User: The target is a rhodanese domain-containing protein.

Target sequence: MSRIDRVLEAARRRYRRLAADQVPEAARRGAVLVDIRPQAQRAREGEVPGALVIERNVLEWRCDPTSDARLPQAVDDDVEWVILCSEGYTSSLAAASLLDLGLHRATDVVGGYRALAAGGVLAELGGAVGG

Starting nanobody sequence: DVQLVESGGGLVQAGGSLRLSCAASGFTISHSIMYWGRQAPGKGREWVSGIQTKLGDTIYASSVKGRFTISRDNAKNTLYLQMNNLKPEDTALYYCAKGSKQKRARNPLYAMDYWGQGTQVTVSS

A model of the two together, with the target as the first chain:
């Protein structure tokens, strides 16, 4: 087991990951979907409807309710942050970093964008959201 | 002294549009999250929209999403609300508000420090 695999495994023990097919219901209950993929990756792969685009390098400042750079959605420690990357690896490290800030409802998606696309989930996210 | 002065309200037919303005003084809006709220006759206050004025990120209440657009001009220290496809239930006193750096709440109403006096919007059917 590589050192990074051990770190990923430890990060994933700290919270419960969402399966791709659970993401539409999370969005309906008010979870904030966050796409941390760089612009070039999003251009090659496709967008996630309804997700905020926040690249990985600023994520913590944008989600921290005490930061001057916080998003308007970053209202308290109870916000459910659902972090997406391409395949669901760096998003687990990102979720753990948000847990370190006290954002106890931070999570990520197993298989990332590719799992959403393969499962046909992206169409559900683009549908009648808020309904 | 913090002051927020709203303008642009009026009487409009259902389906119409209005653009509200909020002139801020006594602070720089680009250092705050700014909000629009409203209060309909005989009802409590509700939040409408918010903007991270420096970075441009926005939020909307579900009742107005897709119809209303919050924006700002940081150089003029001014907040805007473009309201399209207005409905009679949008009739209310509309006010802008400065977000608190100290208060945190899921409902933005409880995270605001200062409020303007408001501008009346009346949507006839």
């Amino acid at each position: 087991m590589s050192r990074i695999d051990r770190v990923l495994e430890a990060a994933r023990r700290r919270y419960r990951r969402l399966a791709a097919d659970q993401v539409p219901e999370a969005a309906r209950r008010g979870a904030v979907l966050v796409d941390i993929r760089p612009q070039a990756q999003r251009a090659r792969e496709g967008e996630v409807p309804g997700a905020l685009v926040i690249e990985r390098n600023v994520l913590e400042w944008r989600c921290d309710p005490t930061s001057d750079a916080r998003l308007p959605q970053a209202v308290d420690d109870d916000v459910e942050w659902v972090i997406l990357c391409s395949e669901g690896y760096t998003s687990s490290l990102a979720a753990a970093s948000l847990l370190d800030l006290g954002l106890h409802r931070a999570t990520d998606v197993v298989g990332g964008y590719r799992a959403l696309a393969a499962g046909g989930v992206l169409a559900e996210l683009g549908g009648a959201v808020g309904g | 002294d913090v002051q927020l002065v709203e303008s642009g309200g009026g009487l409009v037919q259902a389906g119409g549009s209005l653009r509200l303005s909020c002139a801020a003084s006594g602070f720089t809006i680009s250092h705050s999250i700014m909000y629009w709220g409203r209060q309909a006759p005989g009802k409590g206050r509700e939040w409408v929209s918010g903007i991270q004025t420096k970075l441009g990120d926005t939020i909307y209440a579900s009742s107005v999403k897709g119809r209303f657009t919050i924006s700002r001009d940081n150089a003029k220290n001014t907040l805007y609300l473009q309201m399209n496809n207005l409905k009679p239930e949008d009739t209310a006193l509309y006010y802008c508000a400065k977000g608190s750096k100290q208060k945190r709440a899921r409902n933005p109403l409880y995270a605001m420090d200062y409020w303007g006096q408001g501008t009346q919007v009346t949507v006839s059917s």

Model: All structures and outcomes here are computed predictions, not measurements.

User: The binder's Arg104, in CDR3, rests against target Pro65. Assess whether Arg104Met damages binding.

Model: It does; predicted binding suffers. The mutant has no reliable pose to inspect. Methionine is also long and flexible, so arginine's charged tip may be what matters.

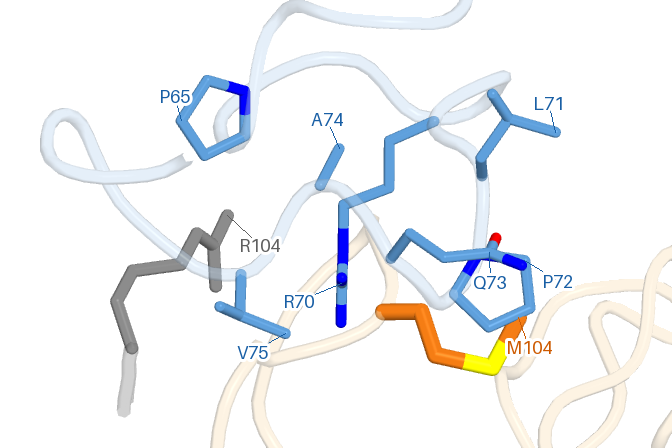
Arg104Met overlaid on the template near target Pro65 and Val75, with the old side chain gray, the new one orange and target residues blue. In every panel, a dashed line is a polar contact in that particular model; the text goes by what most predictions agree on, which may be fewer bonds.

User: In CDR2, Ile51 grazes target Pro72, while Gln52 packs against it and hydrogen-bonds to the target backbone at Asp68 and Arg70. Is the binder improved by Ile51Met with Gln52Lys?

Model: It appears not; modelled binding worsens, and the placement is uncertain. Lysine may be unable to reproduce the amide's hydrogen bonds, though either replacement could be responsible.

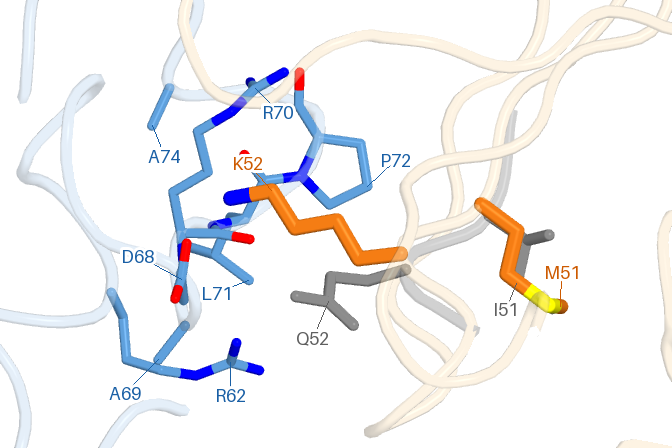
Ile51Met and Gln52Lys overlaid on the template near target Asp68, Arg70 and Pro72.

User: Ile59, also in CDR2, lies against target Pro72 and Gln73. How's binding affected by Ile59Tyr?

Model: Negatively, in the prediction. No dependable pose emerges, but an aromatic ring plausibly fits this spot less well than a compact, branched side chain.

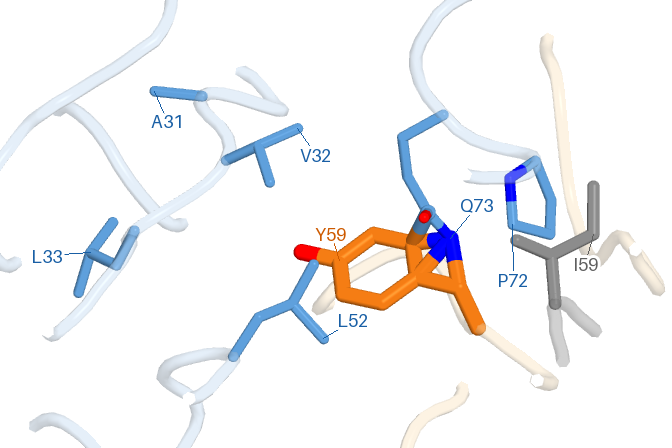
Ile59Tyr beside target Pro72 and Gln73.

User: His31 in CDR1 has no steady target contact, and Lys101 in CDR3 just brushes target Asp68. What does His31Asn with Lys101Gly do to affinity?

Model: It is predicted to lower it, leaving the binding geometry unresolved. Glycine might loosen the loop or forfeit an attraction to Asp68, but the two effects can't be separated.

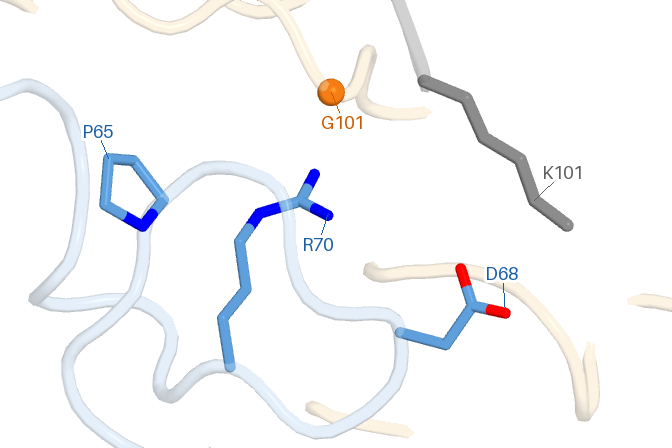
Lys101Gly near target Pro65, Asp68 and Arg70.

User: Leu55 in CDR2 touches target Arg62 and Ala69, and Ala105 in CDR3 skims target Val75 and Asp76. Would Leu55Thr with Ala105Lys make a stronger or a weaker candidate?

Model: Weaker, it seems from the prediction, with no trustworthy contacts to read. Threonine offers less hydrophobic surface and lysine adds bulk and charge; either could hurt.

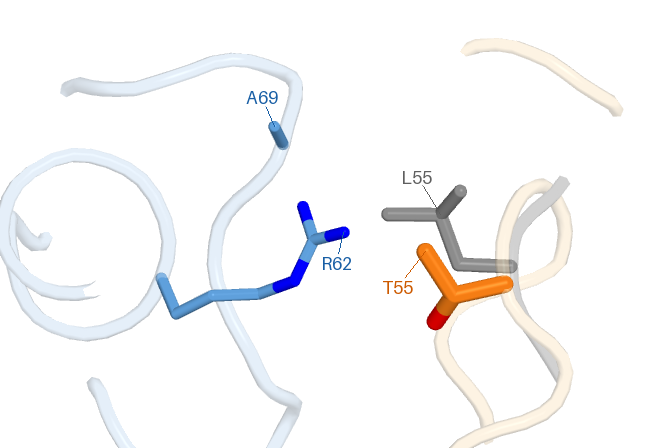
Leu55Thr beside target Arg62 and Ala69.

User: In CDR1, Ile33 leans on target Arg70, which Tyr35 only just reaches. Assess whether Ile33Asn with Tyr35Lys damages binding.

Model: It does; computed binding suffers, and the complex is poorly defined. Perhaps this patch needs the nonpolar surface that both replacements reduce.

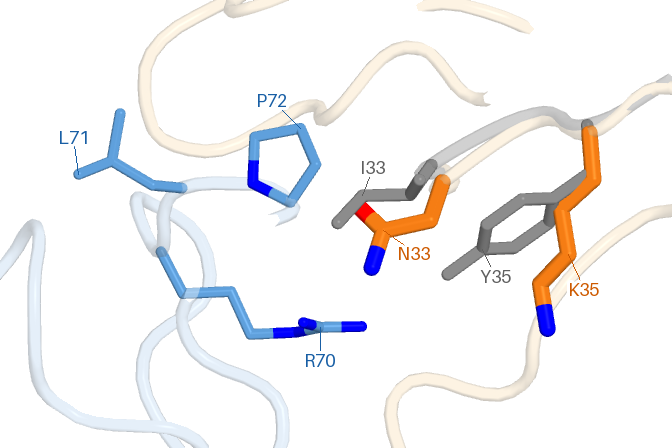
Ile33Asn and Tyr35Lys overlaid on the template near target Arg70, Leu71 and Pro72.

User: Back to binder Leu55, against target Arg62 and Ala69. Is the binder improved by Leu55Phe?

Model: It appears so; predicted binding improves, and this mutant replaces the starting design as the template. Phe55 touches the same residues, but its flat ring probably covers the arginine and alanine more fully.

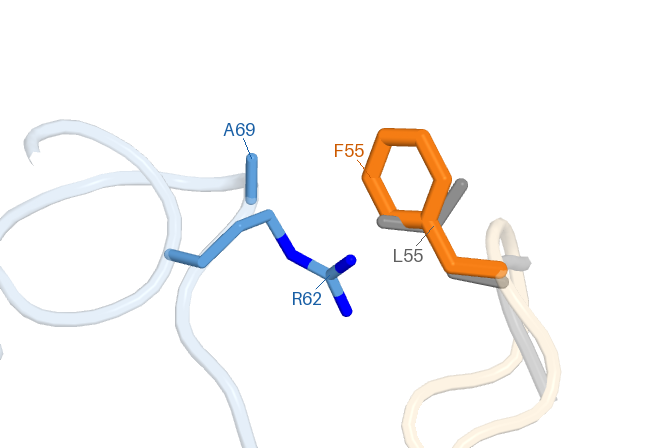
Leu55Phe beside target Arg62 and Ala69.

User: Binder Ile59 sits on target Pro72 and Gln73, and binder Ala105 grazes target Val75. How's binding affected by Ile59Ala with Ala105Gly?

Model: Negatively, as modelled. Ala59 keeps the same partners and Gly105 brushes target Asp77, but the pose shifts. Binder Ser100 gains a backbone hydrogen bond to target Arg70, and binder Lys101 meets target Thr66. Meanwhile, binder Phe55, Arg104 and Arg106 lose their respective interactions with target Arg62, Pro65 and Asp76. Those losses likely outweigh the gains.

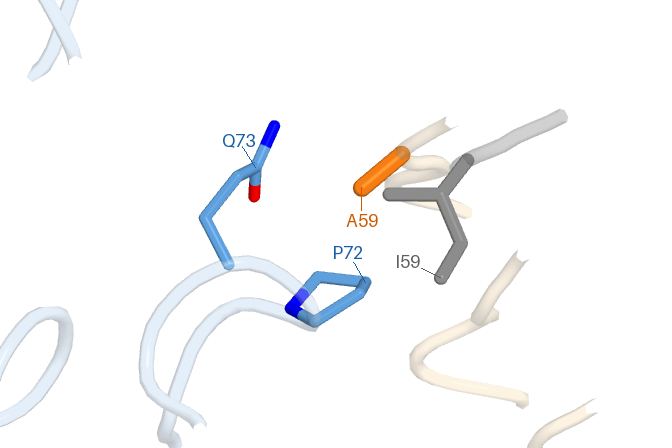
Ile59Ala beside target Pro72 and Gln73.

User: Binder Gln52 hydrogen-bonds to the target backbone at Asp68 and Arg70 and touches Pro72. Arg106 in CDR3 forms a salt bridge with target Asp76 and both packs against and hydrogen-bonds to target Asp78, though it lies near the target's like-charged Arg105. What does Gln52Asn with Arg106Ser do to affinity?

Model: It lowers predicted affinity sharply, and no convincing pose remains. Asparagine may be too short to reach the backbone, while serine cannot form the salt bridge. Any relief from repulsion apparently fails to compensate.

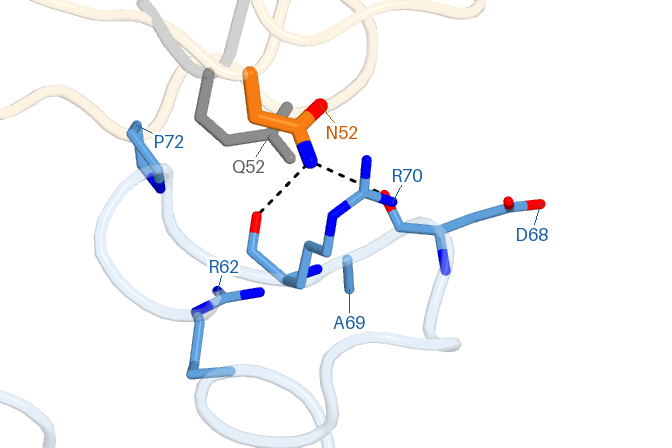
Gln52Asn near target Asp68, Arg70 and Pro72.

User: Would Ile59Gln, at the binder's contact with target Pro72 and Gln73, give a stronger or a weaker candidate?

Model: Much weaker, the prediction suggests, and the binder can't be placed with confidence. Alongside the tyrosine result, this points to a need for both isoleucine's shape and its nonpolar character against the proline ring.

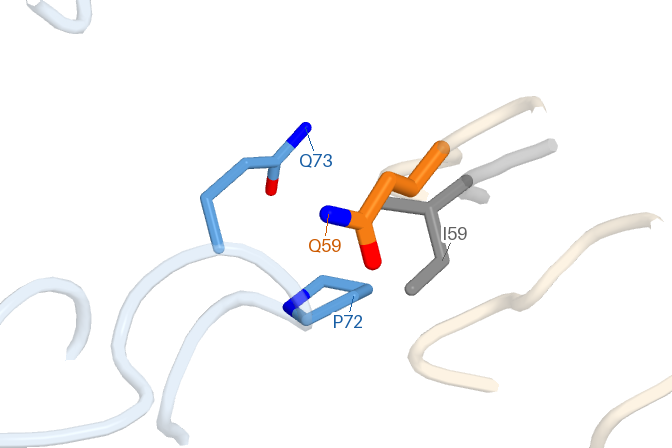
Ile59Gln beside target Pro72 and Gln73.

User: Binder Ile33 touches target Arg70. Asp57 in CDR2 makes a salt bridge with target Arg62 and contacts target Leu71 and Pro72. Assess whether Ile33Val with Asp57Tyr damages binding.

Model: It doesn't; predicted binding improves, and both replacements enter the template. Val33 touches target Arg70 and Pro72, while Tyr57 lies against target Ile54, Arg62 and Leu71. Binder Tyr35 now packs against Pro72 and hydrogen-bonds to its backbone, and binder Thr58 gains a backbone hydrogen bond to target Gln73. Binder Gln52 gives up its Arg70 bond and Pro72 contact, and binder Arg106 its bond to target Asp78. Broader hydrophobic packing may repay the lost salt bridge, though neither replacement is tested alone.

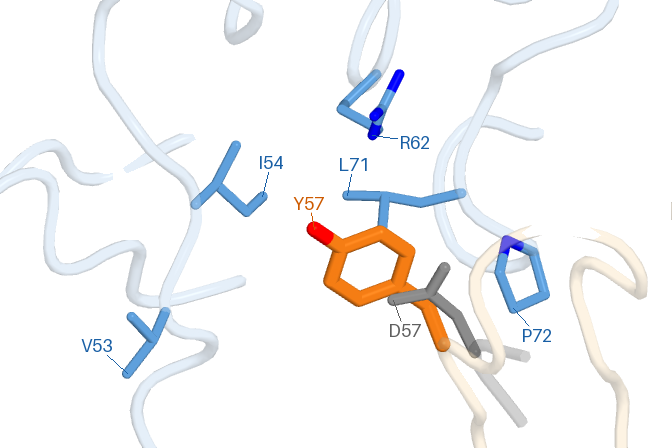
Asp57Tyr among target Ile54, Arg62 and Leu71.

User: Binder Tyr57 now spans target Ile54, Arg62 and Leu71. Is the binder improved by Tyr57Val?

Model: It appears not; computed binding worsens. Val57 keeps only Leu71, which binder Gln52 now touches too. Hydrophobicity alone seems insufficient without the ring's reach.

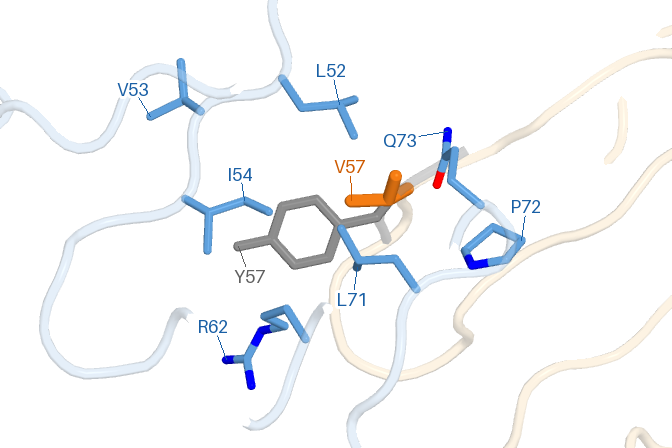
Tyr57Val among target Ile54, Arg62 and Leu71.

User: Binder Ile51 lightly touches target Pro72, and binder Ile59 covers target Pro72 and Gln73. How's binding affected by Ile51Trp with Ile59Ser?

Model: Very negatively, by prediction, with no settled pose. A small polar residue at 59 would be expected to hurt, given the other mutants there, but bulky tryptophan might also distort CDR2.

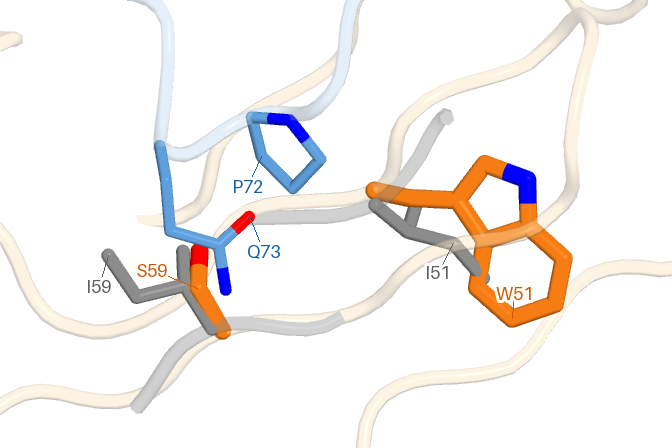
Ile51Trp and Ile59Ser overlaid on the template near target Pro72 and Gln73.

User: In this template, binder Gln52 hydrogen-bonds to the target backbone at Asp68 and touches Ala69. Binder Lys101 contacts target Thr66 and forms a salt bridge with Asp68. What does Gln52Ser with Lys101Asn do to affinity?

Model: Expected affinity falls steeply, and the new contacts are uncertain. Both side chains shorten and a positive charge disappears, which could release the hold around Asp68.

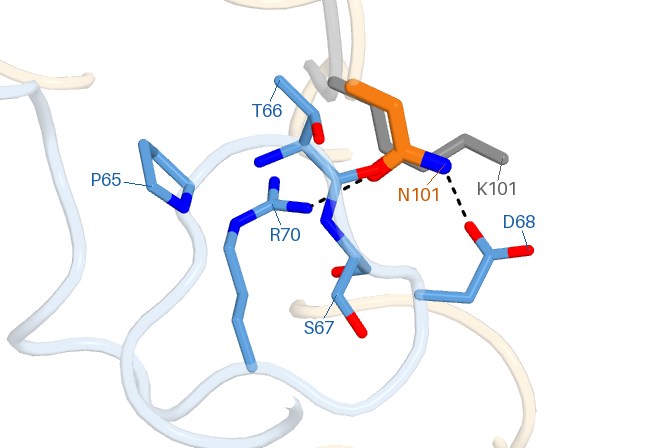
Lys101Asn near target Thr66 and Asp68.

User: Binder His31 now skims target Asp68, and binder Phe55 rests on target Arg62 and Ala69. Would His31Asn with Phe55Tyr be a stronger or a weaker candidate?

Model: Stronger, it seems from the prediction, so both are kept. Tyr55 retains the same partners, and Asn31 lightly brushes Asp68 and Ala69. These contacts don't explain the gain or show which replacement supplies it.

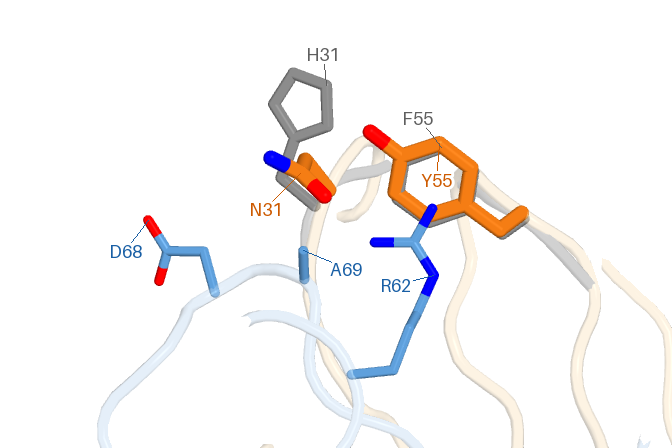
His31Asn and Phe55Tyr near target Arg62, Asp68 and Ala69.

User: Which design ranks highest overall?

Model: The one carrying His31Asn, Ile33Val, Leu55Tyr and Asp57Tyr, which is predicted to bind far better than the start.

Its sequence: DVQLVESGGGLVQAGGSLRLSCAASGFTISNSVMYWGRQAPGKGREWVSGIQTKYGYTIYASSVKGRFTISRDNAKNTLYLQMNNLKPEDTALYYCAKGSKQKRARNPLYAMDYWGQGTQVTVSS

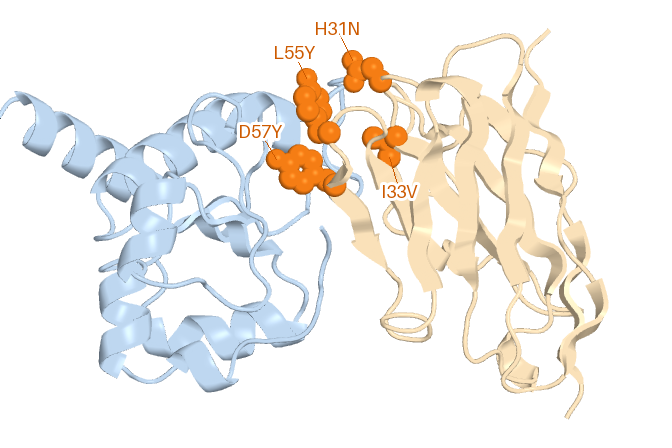
The whole final complex, with the target pale blue, the binder pale orange and side chains that differ from the start as orange spheres.

User: What does this target want from a binder?

Model: The predictions favor aromatic rings at binder positions 55 and 57, both against the target's helical Arg62. In the best design, Tyr57 also reaches target Ile54 and Leu71 and hydrogen-bonds to the backbone of target Val53. Around the target's Pro72, they favor branched nonpolar side chains, with valine at binder position 33 and especially isoleucine at 59.

The rest of the modelled grip follows that target loop. Binder Tyr35, Gln52, Thr58 and Ser100 supply hydrogen bonds, the latter pair through their backbones. Long, positive side chains seem to suit CDR3, where Lys101 pairs with target Asp68 and Arg104 lies against target Pro65, Val75 and Asp76. Binder Pro108 also covers Val75.

The predictions argue against tyrosine or glutamine at 59, valine at 57 and methionine at 104. Less certainly, because the replacements come in pairs, they also discourage replacing binder Gln52, Lys101 or Arg106, or stripping nonpolar surface from positions 33, 35 and 55.